# A nanobody against an AraC-like DNA-binding protein

The starting design was a nanobody (VHH) that sat against an AraC-like DNA-binding protein from Alcaligenaceae, using CDR3 and the neighbouring framework face. No measurements enter into any of this; every structure and effect is a prediction.

Target: MLGQPHNYREALLHNAPTPQPAYITRAQDYIAEHCGQPITINDIAAHAAISVRSLHAGFQHYHGTTPMAYLKLVRLQRVREELLRARASNTQTSVTQVALDWGFSHFGHFSNAYRRQFNELPSQTLRG

Starting nanobody: EVQLVESGGGLVQPGGSLRLSCAASGRTSSLGATGWFRQAPGQEREFVALIIFDDDSTDYSDSAKGRFTISRDNAKNTVYLQMNSLKPEDTGVYFCAARTKKSLKLGYWGQGTQVTVSS

Structure prediction before any mutation:
């Protein structure tokens, strides 16, 4: 019992997901599954079986963000994954086309958001 | 499936205007948006304009904003790009592309129409 460092080490490792209400999990799952589609805040709220207002309050409370900002982050991650796959397979592609395929029509805004999220430019991800 | 055919390209002097048309045929009721793209030789294809059919909202590249207008005629299944104040750097092949209501990806592409702006 005395000197059981595993209890303190387990608290520091935090491998388990942070608990959250089921409607937040349903919203996140819906976003992950449908981020390639032109989904709206109303679509997300309907799937989570909650009002738009409550969904916003929940995302702010548990994650400090909004549902649509979370969707944008997921889409940025999917752009990055596609660029990494293209680099690994030596597939010809363009950053502009990949960004557009994930709903980023304003390239300057996309590039800035991407750099803030991943600390590199999308072109650097594609080329190495 | 959907087919897209561009028309309206040609040779025009700087400062001139052209209107491009993108005629859609086939399962056009499945379409949710149409955009215009252009490509000059040796360059990547670049975004020009997009119209979303749900609410007719539009988006433009910085180079197109203020000079180009995207619009549609739902009865004719046709999307237009009105290009005013044309410059030599607008020269290239212009493509229209469309997506269904269920996807962000522009899965349907036309063959392109040449626009040349030269004195």
């Amino acid at each position: 019992m005395l000197g059981q460092p595993h209890n303190y080490r387990e608290a520091l490792l935090h491998n388990a997901p942070t608990p959250q209400p089921a409607y937040i999990t349903r919203a996140q799952d819906y976003i992950a599954e449908h981020c390639g589609q032109p989904i709206t805040i109303n679509d997300i709220a309907a799937h989570a079986a909650i009002s738009v207002r409550s969904l916003h309050a929940g995302f702010q409370h548990y994650h400090g963000t909004t549902p649509m900002a979370y969707l944008k982050l997921v889409r940025l991650q999917r752009v990055r994954e596609e660029l990494l796959r293209a680099r690994a397979s030596n597939t010809q592609t363009s950053v502009t086309q990949v960004a557009l395929d994930w709903g980023f029509s304003h390239f300057g805004h996309f590039s800035n958001a991407y750099r803030r999220q991943f600390n590199e430019l999308p072109s650097q991800t594609l080329r190495g | 499936e959907v087919q897209l055919v561009e028309s309206g390209g040609g040779l025009v002097q700087p400062g001139g205007s052209l209107r491009l048309s993108c005629a859609a045929s086939g399962r056009t009721s499945s379409l949710g948006a149409t955009g215009w793209f252009r490509q000059a030789p040796g360059q990547e294809r670049e975004f020009v304009a997009l119209i979303i059919f749900d609410d007719d909202s539009t988006d433009y590249s910085d180079s197109a904003k203020g000079r180009f207008t995207i619009s549609r005629d739902n009865a004719k299944n046709t999307v237009y790009l009105q290009m005013n104040s044309l410059k030599p750097e607008d020269t290239g092949v212009y493509f229209c592309a469309a997506r269904t209501k269920k996807s962000l990806k522009l899965g349907y592409w036309g063959q392109g129409t040449q626009v040349t702006v030269s004195s």

Numbering runs sequentially along each chain, without an antibody scheme. In CDR3, L104 made a backbone-to-backbone hydrogen bond with target G36, K105 rested against target D101, and L106 against target L100. The binder's framework F37 also met target L100, while framework F47 and CDR2's D59 contacted target S105.

Each mutant was built on, and compared with, the best design up to that point, called the parent sequence. All mutations are in the binder.

## CDR3 between target G36 and D101

The first mutation was L104Y. Besides its backbone bond, the leucine had packed against target G36, Q37, P38, R75, W102 and G103. With L104Y in place, the binder appeared in the predictions to outbind the parent sequence, and it became the new parent.

The tyrosine kept those contacts, reached target D101 and hydrogen-bonded to target R75. The larger, flat ring probably filled the site more fully. The framework contacts shifted too: binder F37 gained target Q97, R45 made a backbone hydrogen bond to target S94, and F47 traded target S105 for L100.

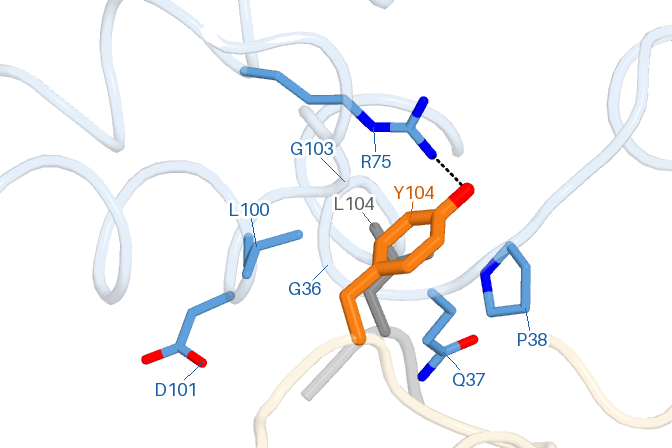
L104Y, with the old side chain in gray, the new one in orange, and target residues including G36, P38, R75 and D101 in blue. Throughout, dashed lines are the polar contacts of just the one model drawn; some don't hold up in repeat predictions, and the text doesn't count them.

Next door, K105Y replaced a lysine that by now formed a salt bridge with target D101. In simulations of the complex, this mutant bound far less favorably than the parent sequence. No reliable pose emerged. Tyrosine has no positive charge to offer an aspartate, so losing the ion pair was a likely cause.

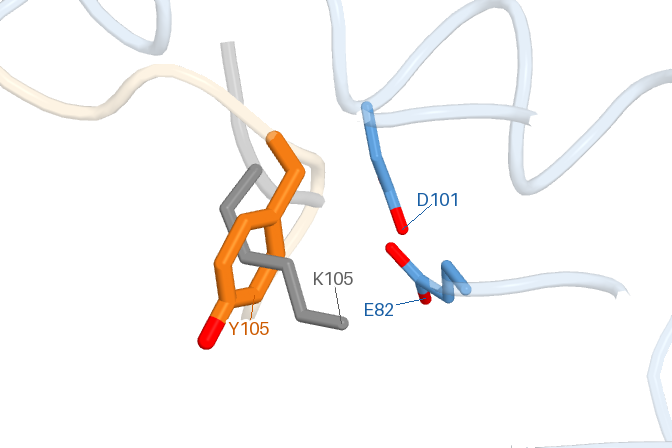
K105Y laid onto the parent's pose, with target E82 and D101.

Y104R exchanged the ring lying among target P38, R75 and W102 for a long, cationic side chain. It was predicted to be strongly affinity-lowering. The complex could not be placed with confidence. Plausibly, arginine packed less well and brought a positive charge too near target R75.

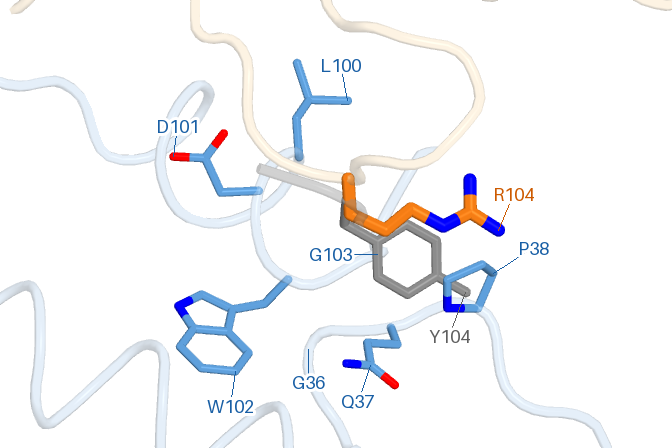
Y104R with target residues including G36, P38, D101 and W102.

## CDR2 near target L100 and S105

L50T shortened a leucine that only grazed target L100 and S105. The mutant was expected to bind much less avidly than the parent sequence. It gave no dependable pose, which such light contacts hardly explain. Perhaps the leucine supported the binder's own hydrophobic face around F37 and F47.

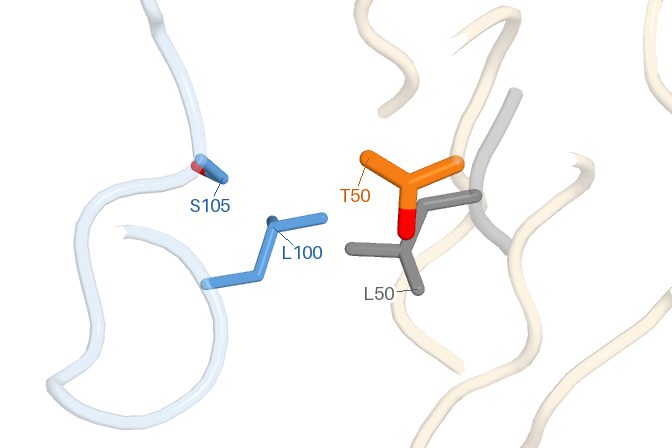
L50T with target L100 and S105.

## CDR3 along the target's G36–P38 loop

S103V and Y104F came together. The serine had brushed target G36, Q37 and P38, and the tyrosine's hydroxyl had bonded to target R75. The upshot was a modelled affinity about the same as the parent sequence's, so the parent stayed. Valine was as peripheral as serine, and phenylalanine kept the packing and backbone bond while losing the hydrogen bond to R75. That suggested the ring mattered more than its hydroxyl, although the two mutations could have offset each other.

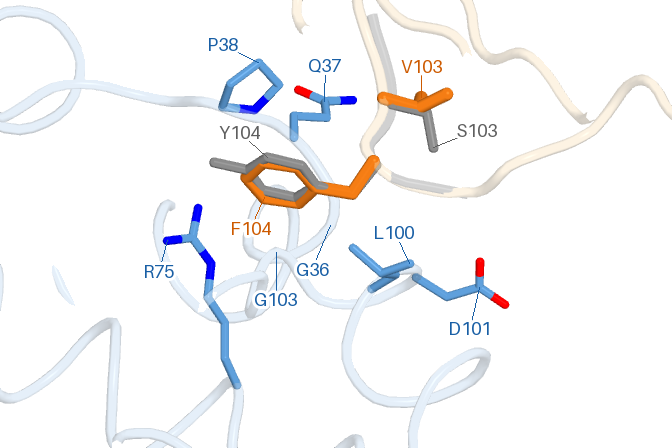
S103V and Y104F with target residues including G36, Q37, P38 and R75.

Y104L with K105G removed both the ring beside target P38 and the salt bridge to target D101. With this pair in place, the binder appeared to fall far short of the parent sequence in the predictions. No credible pose remained. Leucine had been workable in the starting design, which cast suspicion on the glycine, but K105G was never tested alone.

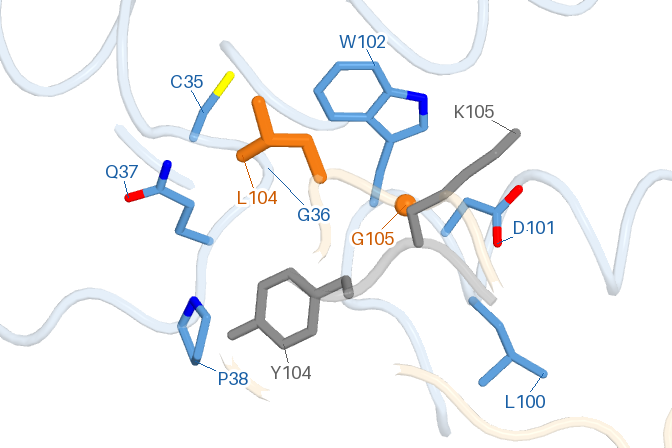
Y104L and K105G laid onto the parent's pose, with target residues including G36, P38, D101 and W102.

## Back to CDR2

L50E put an acid in place of the leucine at the fringe of target L100 and S105. The simulated binding was much less favorable than the parent sequence's. Again the pose was unresolved. Together with L50T, this hinted that the position tolerated polar groups poorly, however little of the target it touched.

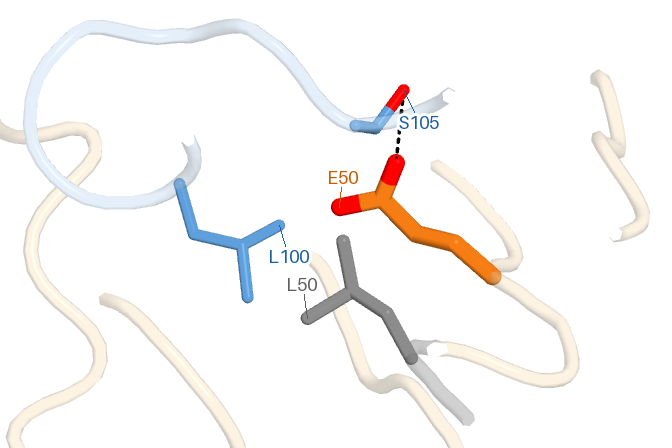
L50E with target L100 and S105.

## The edges of the interface

K102S and S103R moved a positive charge one step along CDR3. Both old residues had skimmed target Q37 and P38, and the serine also G36. The pair was computed to be affinity-enhancing and was carried into the parent sequence. The new side chains made the same faint contacts, so these did not explain the gain, and neither mutation could be credited separately.

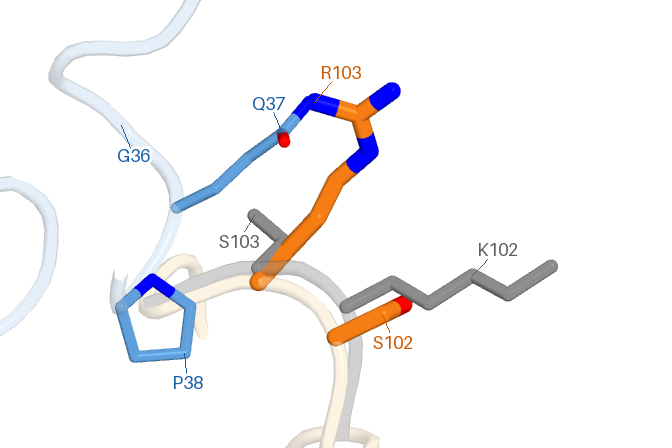
K102S and S103R with target G36, Q37 and P38.

A33G in CDR1 and I52T in CDR2 trimmed two residues that had no lasting contact with the target. The mutant was expected to bind more avidly than the parent sequence, and both mutations were kept. Neither new residue settled against the target, but binder R99 gained a hydrogen bond to the backbone of target L100. One or both mutations may have given CDR3 room to adjust.

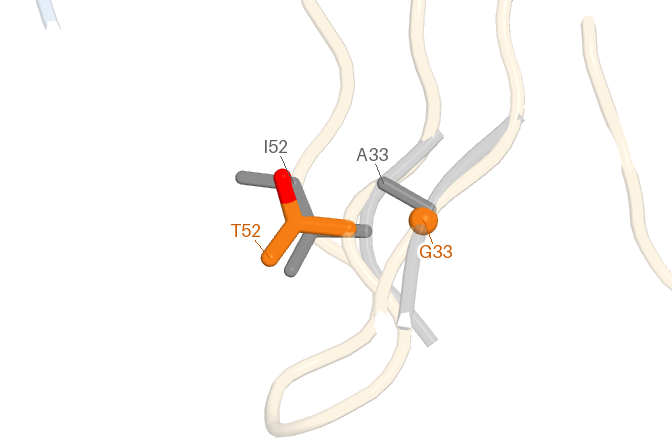
A33G and I52T, with no target residue close enough to be drawn.

## CDR3 and its surroundings across the site

L50W and Y104D enlarged the leucine near target L100 and replaced the ring beside target P38 with a short acid. The modelled binding came out far worse than the parent sequence's. There was no trustworthy pose to inspect. Tryptophan may have crowded its neighbours, or aspartate may have left the ring's site underfilled and put a charge close to target D101.

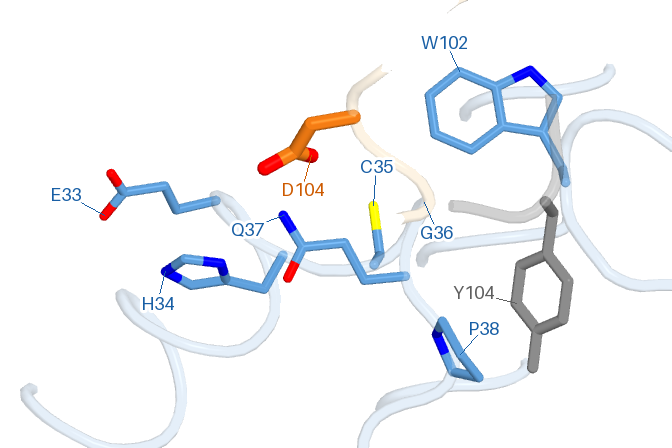
Y104D from this mutant laid onto the parent's pose, with target residues including G36, Q37, P38 and W102.

R99E and R103T removed two arginines, one bonded to the backbone of target L100 and one skirting target G36–P38. With both in place, the binder appeared to underperform the parent sequence by a wide computed margin. Its placement became uncertain. Glutamate cannot donate arginine's hydrogen bond and might be repelled by target D101, though R103T could also have contributed.

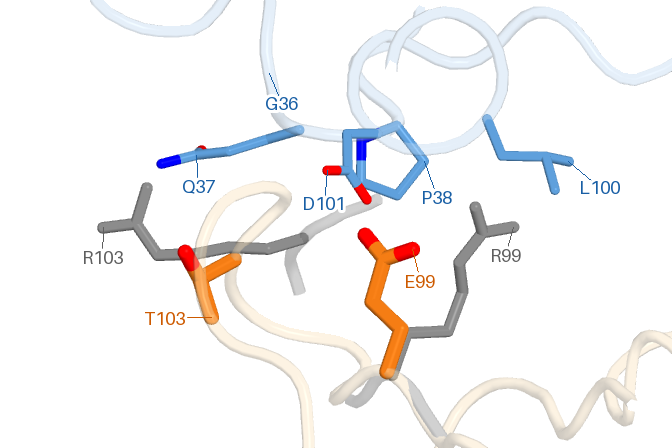
R99E and R103T laid onto the parent's pose, with target G36, Q37, P38, L100 and D101.

L50G with Y104L stripped the side chain bordering target L100 and restored leucine at the ring's site. In simulations, the mutant bound far less favorably than the parent sequence.

Binder G50 had no steady target contact, and L104 kept the backbone bond but missed target D101 and G103. Elsewhere, binder F37 lost target Q97, F47 lost target T96, and R99 lost its hydrogen bond. The two smaller residues seemed to loosen the wider interface.

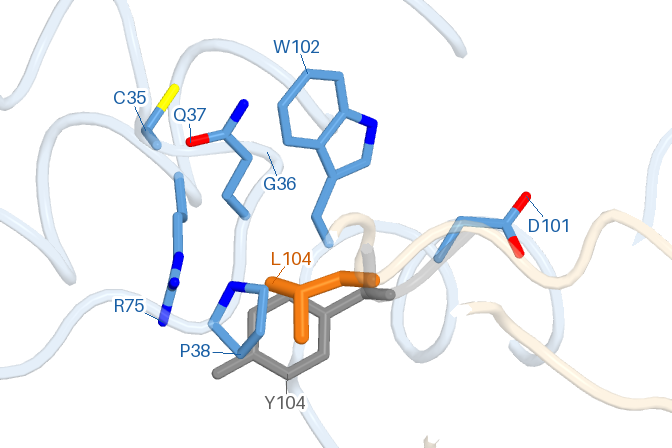
Y104L from this mutant, with target residues including G36, P38, R75 and W102.

R103G and Y104F removed the arginine flanking target G36–P38 and the hydroxyl of the tyrosine, which by this stage no longer bonded to target R75. The pair was predicted to be affinity-lowering relative to the parent sequence. Contacts at both positions were unchanged and offered no explanation. Since phenylalanine had been tolerated alongside S103V, added flexibility or lost charge from the glycine was a reasonable guess.

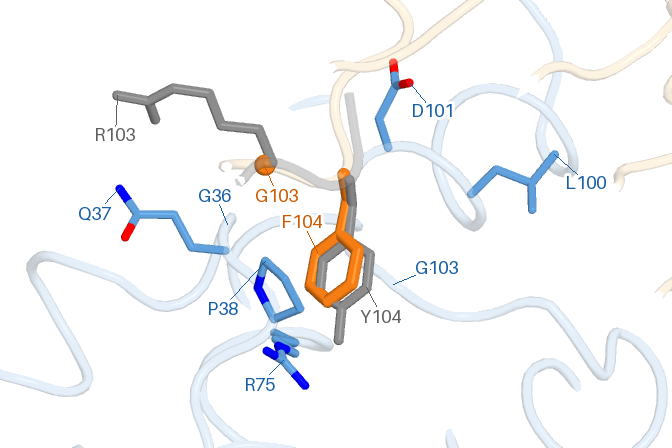
R103G and Y104F with target residues including G36, Q37, P38 and R75.

K105R and L106E altered the salt-bridging lysine and a leucine that packed against target L100 and made a backbone hydrogen bond to target D101. This mutant was expected to bind far less avidly than the parent sequence. No convincing complex formed. Arginine preserved the charge, so the likelier problem was an acid beside target L100 and D101, although arginine's different shape could not be ruled out.

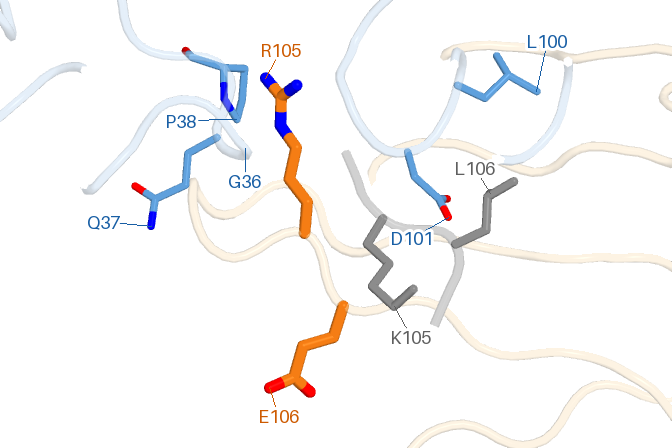
K105R and L106E laid onto the parent's pose, with target residues including L100 and D101.

S102L and Y104D changed a serine in glancing contact with target Q37 and P38, along with the tyrosine packed among target P38, R75 and W102. The result was much weaker predicted binding than the parent sequence's. The pose was again undetermined. Both mutants containing Y104D fared this way, consistent with aspartate suiting the site poorly, but neither isolated it.

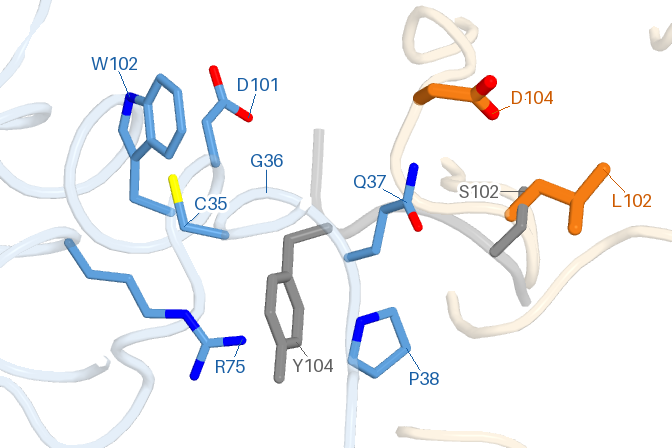
S102L and Y104D laid onto the parent's pose, with target residues including G36, P38, R75 and D101.

## What the target wants from a binder

The best design carried A33G, I52T, K102S, S103R and L104Y. Its interface was modelled with confidence, and its predicted binding was far better than the starting design's.

Final nanobody: EVQLVESGGGLVQPGGSLRLSCAASGRTSSLGGTGWFRQAPGQEREFVALITFDDDSTDYSDSAKGRFTISRDNAKNTVYLQMNSLKPEDTGVYFCAARTKSRYKLGYWGQGTQVTVSS

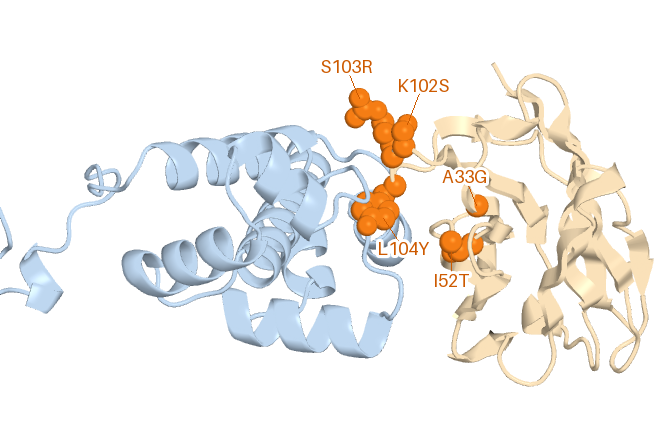
The final complex, with the target in pale blue, the binder in pale orange, and side chains that differ from the start as orange spheres.

The predictions favored an aromatic ring at binder position 104, packed among target G36–P38, R75 and D101–G103, with its backbone bonded to G36. Tyrosine was retained, though its hydroxyl looked dispensable. They also favored keeping binder K105 paired with target D101, hydrophobic L106 against target L100, and R99 bonded to that leucine's backbone.

The framework, never mutated, supplied the rest. Binder F37, F47 and W109 covered target T96, Q97, L100 and F107 between them, and R45 hydrogen-bonded to target S94 and Q97. In CDR2, D59 rested against target S105.

Away from those contacts, the predictions favored leucine at binder position 50, along with the pairs G33/T52 and S102/R103. They argued against polar replacements at 50, a charge at 104 and loss of the charge at 105. Acids at 99 and 106 also looked worth avoiding, though each was seen only alongside another mutation.